Biochemist: An arginine sits in a loop beside the helical part of this site, on a glutaredoxin-like protein from Triparma. We start from these sequences.

Target: MHWEEGPLHIRMYTKGGCTLCDVVKAGFSSLRDEGGEGFTFESVDITDVGNENIYEKYKYDIPVVTANDSYWFKHRFPKDVDWEGEIRQKVKDGGGGEFESIGTEPDAGRMERKRECKECGD

Nanobody: QVQLVESGGGLVQPGGSLRLSCAASGFTFSEYYMNWYRQVPGQGLEWVTSIDEDGTTFYADSVKGRFTVSRDNPKSTVSLQMNSLKPEDTGVYYCMAFYIDHHHDPHWGQGTQVTVSS

Computed backbone of the complex, before any changes:
């Protein structure tokens, strides 16, 4: 994907009944309230009709957060990273690019298929 | 053996205040993420606020600025100070706890009724 100049776009993959998702959403809402409209935020419910591929990928690891369609972090805001400052800096720089990812992007469906295949290698 | 017991609910007029408390036992309280939810009549279960193990707080937009969550680790309690109460705050308030590495296995209290009515 070509990175283009434009507002930083944050997307959170979520579902109902997810406390950590509520917490992360509230954190982004608070940051936007303090700093205005420096970035855009979208919640995607992985259980909605048409999201079956996303559901299979993220079902055990929500919230999953991406920036400009690139995986950033999962589960909770990083404790050892000034994530608010990094967002503010990226907004000042024009909103493009990605953050250094925290952990590994989850793919529950691929991991399940890989585990079931004894002949696919370790 | 894990128990969460809420208290402090009651009837209050609009604009009033209440302080809810949740007493916890059966786990290492200081390591747990503590949460308040409410069941509002005619609506589903609604997240209200959380306070993590380090004391960092998060609030739903509907209560921000009016509610304050706090924890007292030596007493194994979490509290919710509710100010400027509105009729739409009426509901059963639940304390909930989880350890972050097992966040899919929460422990729930039994709830305490808050009624905001003239």
């Amino acid at each position: 994907m070509h990175w283009e100049e434009g507002p930083l776009h944050i997307r959170m993959y979520t579902k109902g009944g997810c406390t950590l998702c509520d917490v992360v959403k509230a954190g982004f809402s608070s940051l936007r309230d303090e700093g205005g409209e420096g970035f855009t935020f979208e919640s995607v419910d992985i259980t909605d009709v048409g999201n079956e591929n996303i559901y299979e990928k993220y079902k055990y690891d929500i919230p999953v957060v991406t920036a400009n369609d690139s995986y950033w972090f999962k589960h909770r805001f990083p404790k050892d990273v000034d994530w608010e400052g990094e967002i503010r800096q990226k907004v000042k720089d024009g909103g493009g690019g990605e953050f250094e990812s925290i952990g590994t992007e989850p793919d529950a469906g691929r991991m399940e298929r890989k585990r079931e295949c004894k002949e696919c290698g370790d | 053996q894990v128990q969460l017991v809420e208290s402090g609910g009651g009837l209050v007029q609009p604009g009033g205040s209440l302080r809810l408390s949740c007493a916890a036992s059966g786990f290492t309280f200081s390591e747990y993420y503590m949460n308040w939810y409410r069941q509002v009549p005619g609506q589903g279960l609604e997240w209200v606020t959380s306070i993590d193990e380090d004391g960092t707080t998060f609030y739903a937009d509907s209560v921000k600025g009016r509610f304050t969550v706090s924890r007292d680790n030596p007493k194994s309690t979490v509290s919710l100070q509710m100010n400027s109460l509105k009729p739409e705050d009426t509901g059963v308030y639940y304390c909930m706890a989880f350890y972050i590495d097992h966040h899919h296995d929460p422990h729930w209290g039994q709830g305490t009724q808050v009624t905001v009515s003239s």

Structural biologist: That is target Arg76, numbering sequentially along each chain. It pairs with binder Glu53, while binder aromatics cover the target's helical Thr19, Leu20 and Val23. Every structure here is computed, and every verdict on binding is a prediction from the modelled interface.

Biochemist: What does Ile100Gln do in the binder's CDR3?

Structural biologist: It is expected to help. Isoleucine lay against target Leu20 and Arg76; glutamine instead makes a backbone hydrogen bond with Arg76. Binder Asp101 gains a salt bridge to that arginine, which may contribute. This becomes the parent sequence.

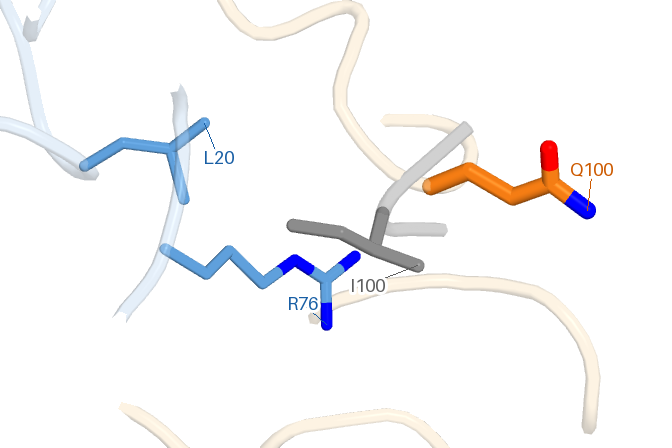
Ile100Gln near target Leu20 and Arg76, with the old side chain gray, the new one orange and target residues blue. Dashes in these pictures mark polar contacts in a single prediction; only those that persist from model to model count as bonds in the text.

Biochemist: And Glu53Tyr, in CDR2?

Structural biologist: The modelled interface deteriorates sharply. Glutamate formed a salt bridge with target Arg76, which neutral tyrosine cannot replace, and the variant has no reliable placement.

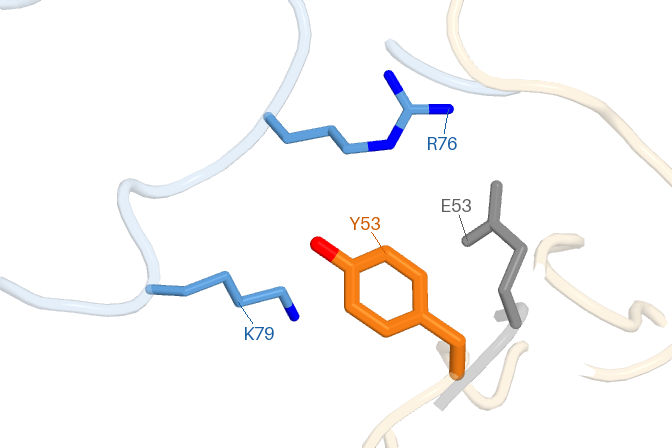
Glu53Tyr with target Arg76 and Lys79.

Biochemist: What about Tyr33Trp + Thr57Pro + Gln100Phe, spanning all three CDRs?

Structural biologist: Together they are expected to hurt badly. Tryptophan keeps tyrosine's contacts with target Leu20 and Arg76, and position 57 stays uninvolved. Phenylalanine only grazes the target, and both the backbone hydrogen bond and binder Asp101's salt bridge disappear. No single swap can be blamed.

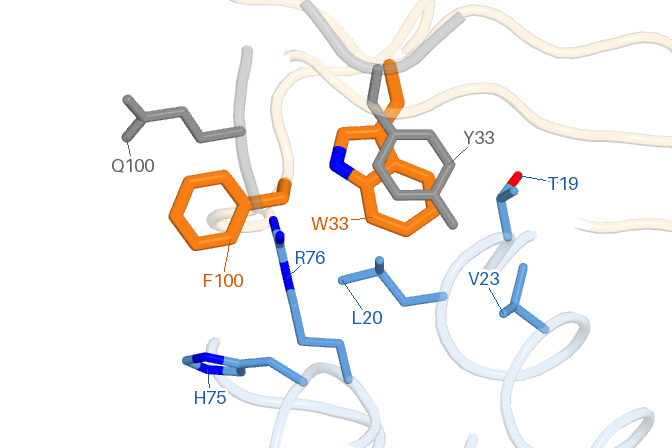
Tyr33Trp and Gln100Phe with target Thr19, Leu20, Val23, His75 and Arg76.

Biochemist: And Tyr33Trp alone, in CDR1?

Structural biologist: The modelled interface deteriorates. The larger ring adds target Val23, but binder Asp101 loses target His75 and Arg76. Accommodating it may disturb CDR3.

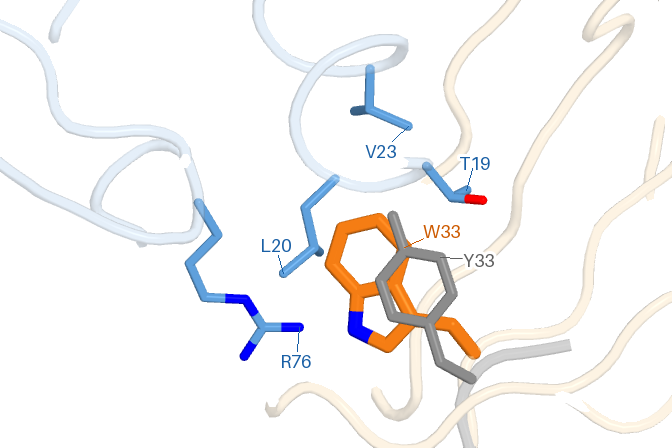
Tyr33Trp with target Thr19, Leu20, Val23 and Arg76.

Biochemist: How does Asp52Leu fare in CDR2?

Structural biologist: It is expected to hurt greatly. Aspartate paired with target Lys79; leucine removes that charge, and the binder no longer settles into a credible position.

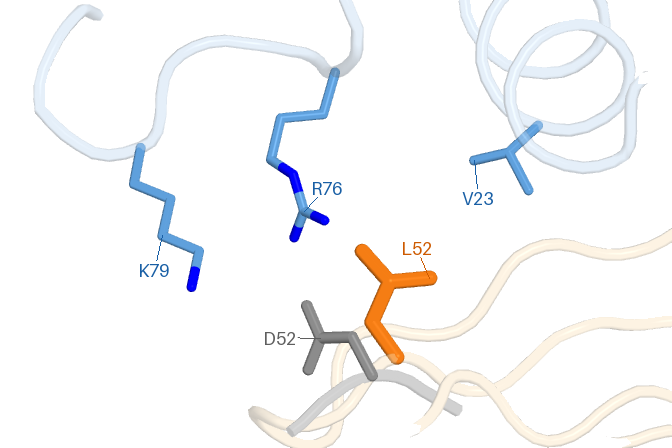
Asp52Leu with target Val23, Arg76 and Lys79.

Biochemist: What happens with Tyr33Trp + Thr56Asn + Gln100Phe?

Structural biologist: A large deterioration of the modelled interface. Tryptophan reaches target Val23, phenylalanine meets Leu20, and asparagine gives up threonine's faint touch on Lys79. Binder Asp52 and Asp101 lose their salt bridges, which a new one from Glu53 apparently cannot offset.

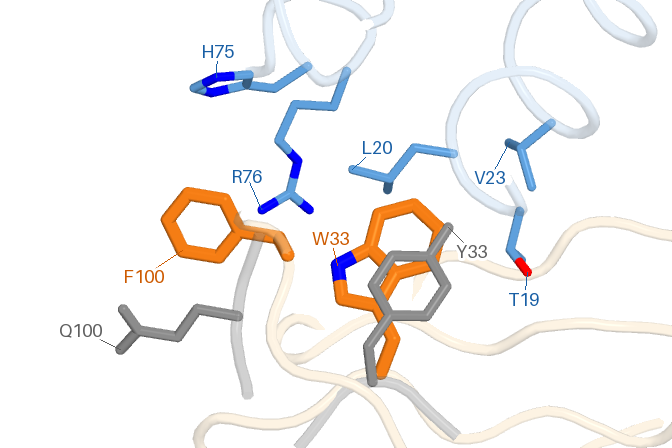
Tyr33Trp and Gln100Phe with target Thr19, Leu20, Val23, His75 and Arg76.

Biochemist: And Tyr33Phe?

Structural biologist: The modelled interface holds about level, so the parent sequence stays. The ring keeps target Leu20 and Arg76 and adds Val23, suggesting that tyrosine's hydroxyl is dispensable.

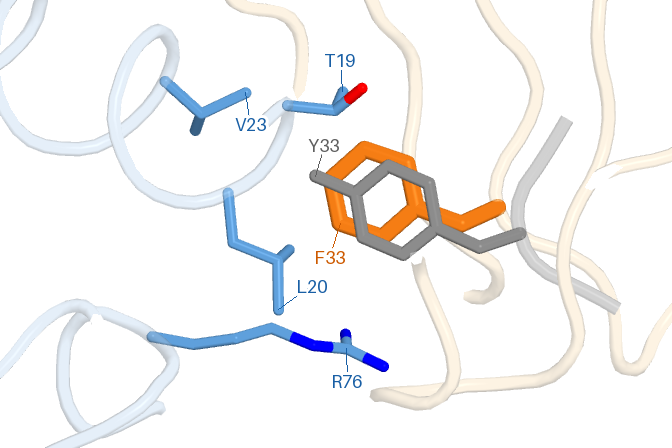
Tyr33Phe with target Thr19, Leu20, Val23 and Arg76.

Biochemist: What of Tyr33Trp + Asp52Leu + Thr56Asn?

Structural biologist: The modelled interface improves, giving a new parent sequence. Tryptophan covers target Leu20, Val23 and Arg76, leucine trades its predecessor's salt bridge for light contact, and asparagine has no steady partner. Binder Glu53 now bridges both Arg76 and Lys79, and binder Asp54 switches from Lys79 to Arg76, while Gln100 and Asp101 lose their polar bonds to it.

Two of these swaps were each predicted to hurt alone, so the gain seems to depend on the combination, perhaps through those rearranged charges.

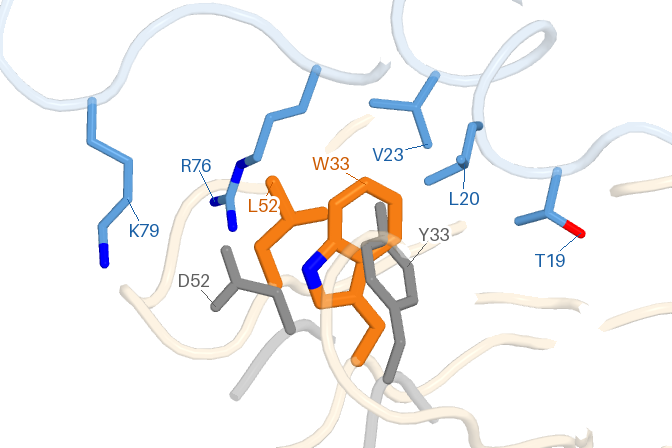
Tyr33Trp and Asp52Leu with target Thr19, Leu20, Val23, Arg76 and Lys79.

Biochemist: From there, Trp33Asp + Ser50Met + Glu53Tyr?

Structural biologist: These are expected to hurt severely, and no dependable complex emerges. A charge replaces the ring over target Leu20 and Val23, a longer side chain replaces a serine that skimmed Thr19 and Val23, and the acid serving Arg76 and Lys79 goes. Any could contribute.

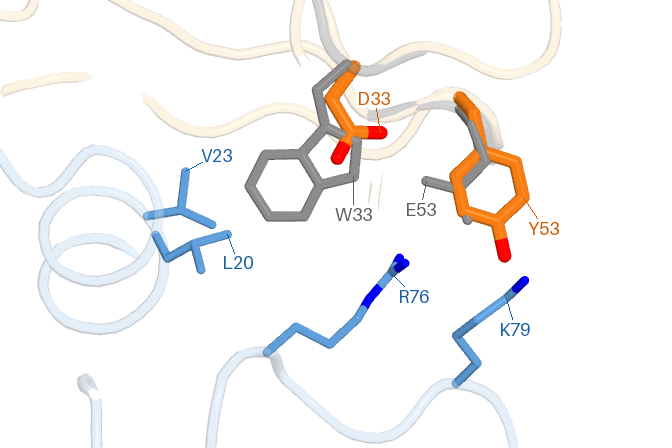
Glu53Tyr and Trp33Asp, laid onto the earlier design's pose, with target Leu20, Val23, Arg76 and Lys79.

Biochemist: Does Thr57Pro alone change anything in CDR2?

Structural biologist: The modelled interface is essentially unchanged. Neither residue steadily contacts the target, though binder Asp54 loses its bridge to target Arg76. The swap is not carried forward.

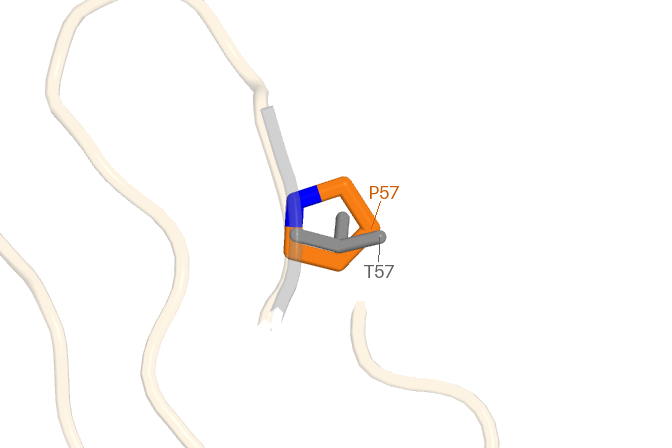
Thr57Pro, with no target residue close enough to be drawn.

Biochemist: And its neighbour, Phe58Met?

Structural biologist: The modelled interface deteriorates greatly. Phenylalanine rested against target Val23, Gly27 and Phe77, and with methionine the binder's placement becomes uncertain. A flexible chain probably cannot substitute for that flat ring.

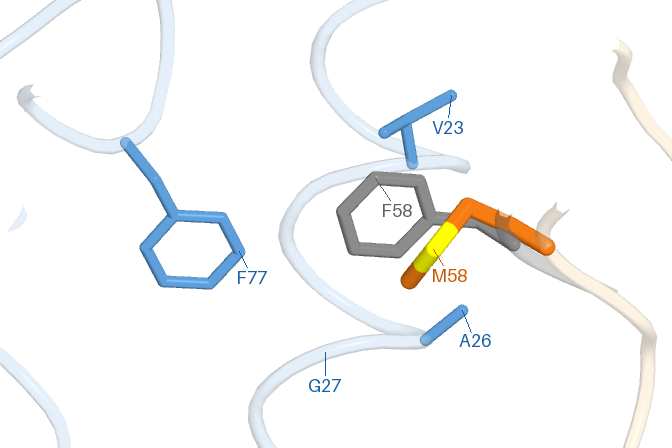
Phe58Met with target Val23, Ala26, Gly27 and Phe77.

Biochemist: In CDR3, what about Met96Gln + Asp101Asn + His103Ile?

Structural biologist: The set is expected to hurt. Position 96 still just brushes target Thr19, but 101 leaves Arg76 for a faint touch on Leu20, and 103 loses Leu20. Binder Asp54's salt bridge also goes. The losses plausibly add up, though none is isolated.

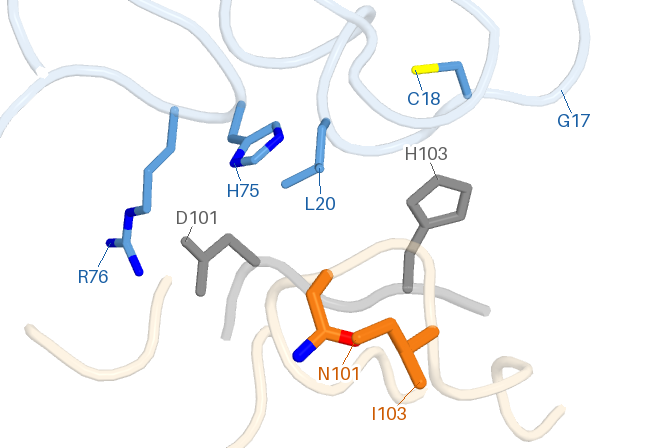
Asp101Asn and His103Ile with target Gly17, Cys18, Leu20, His75 and Arg76.

Biochemist: And Trp33Gln?

Structural biologist: The modelled interface deteriorates markedly. Glutamine hydrogen-bonds to target Arg76 but leaves Leu20 and Val23, and binder Glu53 and Asp54 each lose a salt bridge. One polar bond seems poor compensation for broad hydrophobic cover.

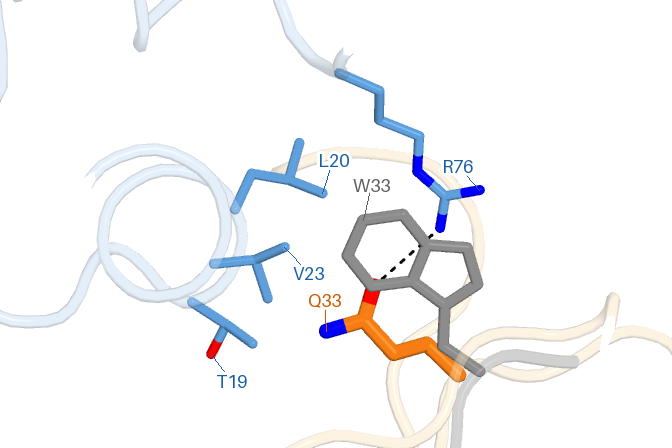
Trp33Gln with target Thr19, Leu20, Val23 and Arg76.

Biochemist: What does Gln100Phe do by itself?

Structural biologist: It is expected to help, and joins the parent sequence. Glutamine by now only grazed target Leu20 and Arg76; phenylalanine lies against both, plus His75. Unlike in the earlier combinations, it has no backbone hydrogen bond to displace, which may explain the difference.

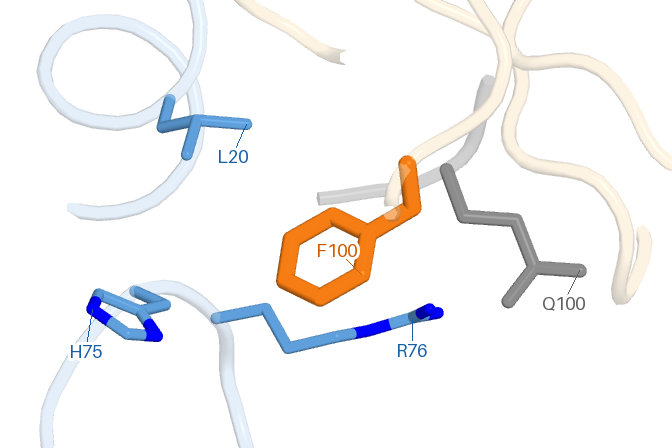
Gln100Phe with target Leu20, His75 and Arg76.

Biochemist: And Phe100Ile, restoring the starting residue?

Structural biologist: The modelled interface deteriorates. Isoleucine keeps target Leu20 but loses His75 and Arg76, presumably lacking the ring's reach.

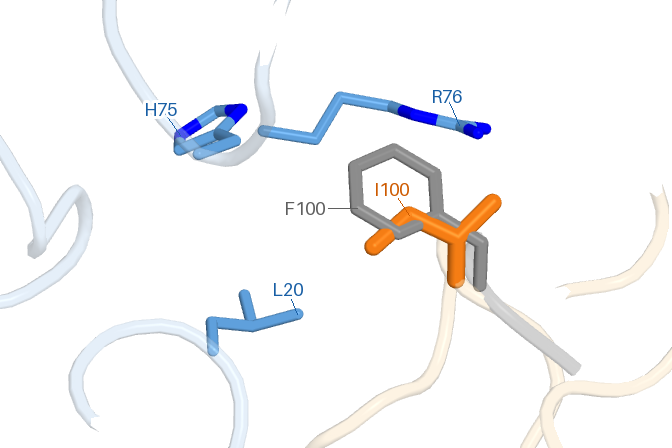
Phe100Ile with target Leu20, His75 and Arg76.

Biochemist: How about Trp33Phe + Met96Lys + Phe100Tyr?

Structural biologist: That variant is expected to hurt heavily, with no trustworthy placement. It shrinks the ring over target Val23, puts a charge where methionine met Thr19, and adds a hydroxyl near His75. Burying lysine could be costly, but the effects cannot be separated.

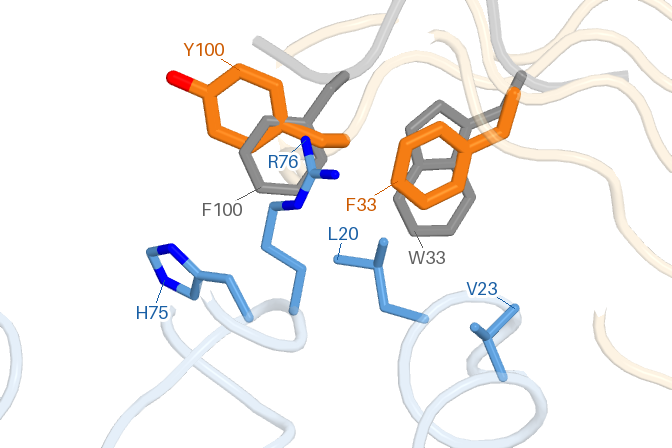
Trp33Phe and Phe100Tyr with target Leu20, Val23, His75 and Arg76.

Biochemist: Which design comes out best overall?

Structural biologist: The one differing from the start by Tyr33Trp + Asp52Leu + Thr56Asn + Ile100Phe. Its predicted interface is confident and far better than the original.

Final sequence: QVQLVESGGGLVQPGGSLRLSCAASGFTFSEYWMNWYRQVPGQGLEWVTSILEDGNTFYADSVKGRFTVSRDNPKSTVSLQMNSLKPEDTGVYYCMAFYFDHHHDPHWGQGTQVTVSS

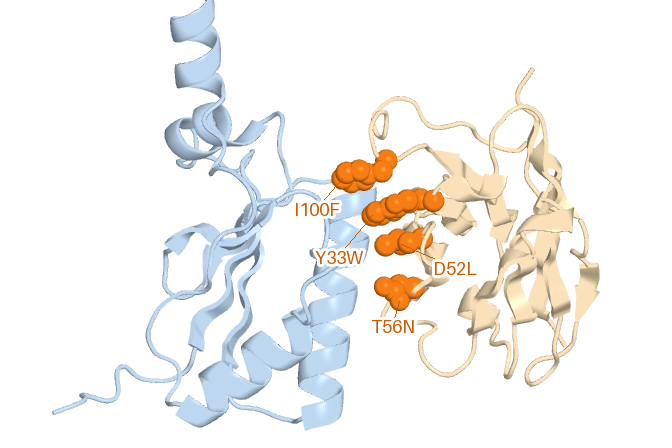
The whole final complex, target pale blue and binder pale orange, with side chains that differ from the start as orange spheres.

Biochemist: So what does this target want from a binder?

Structural biologist: The predictions favor aromatic cover with acids alongside. On the binder, that means rings at 33 over target Leu20, Val23 and Arg76, at 58 against Val23 and Phe77, and at 100 reaching His75 and Arg76. Binder Glu53 pairs with target Arg76 and Lys79, supported by Asp54. Binder Tyr37, Trp47, Lys64 and Phe98 also contact the helical surface, though they were never varied.

The predictions argue against glutamine at 33, methionine at 58 and tyrosine at 53. Context matters too: Trp33 and Leu52 are favored only together with Asn56, and Phe100 only once those three are in place.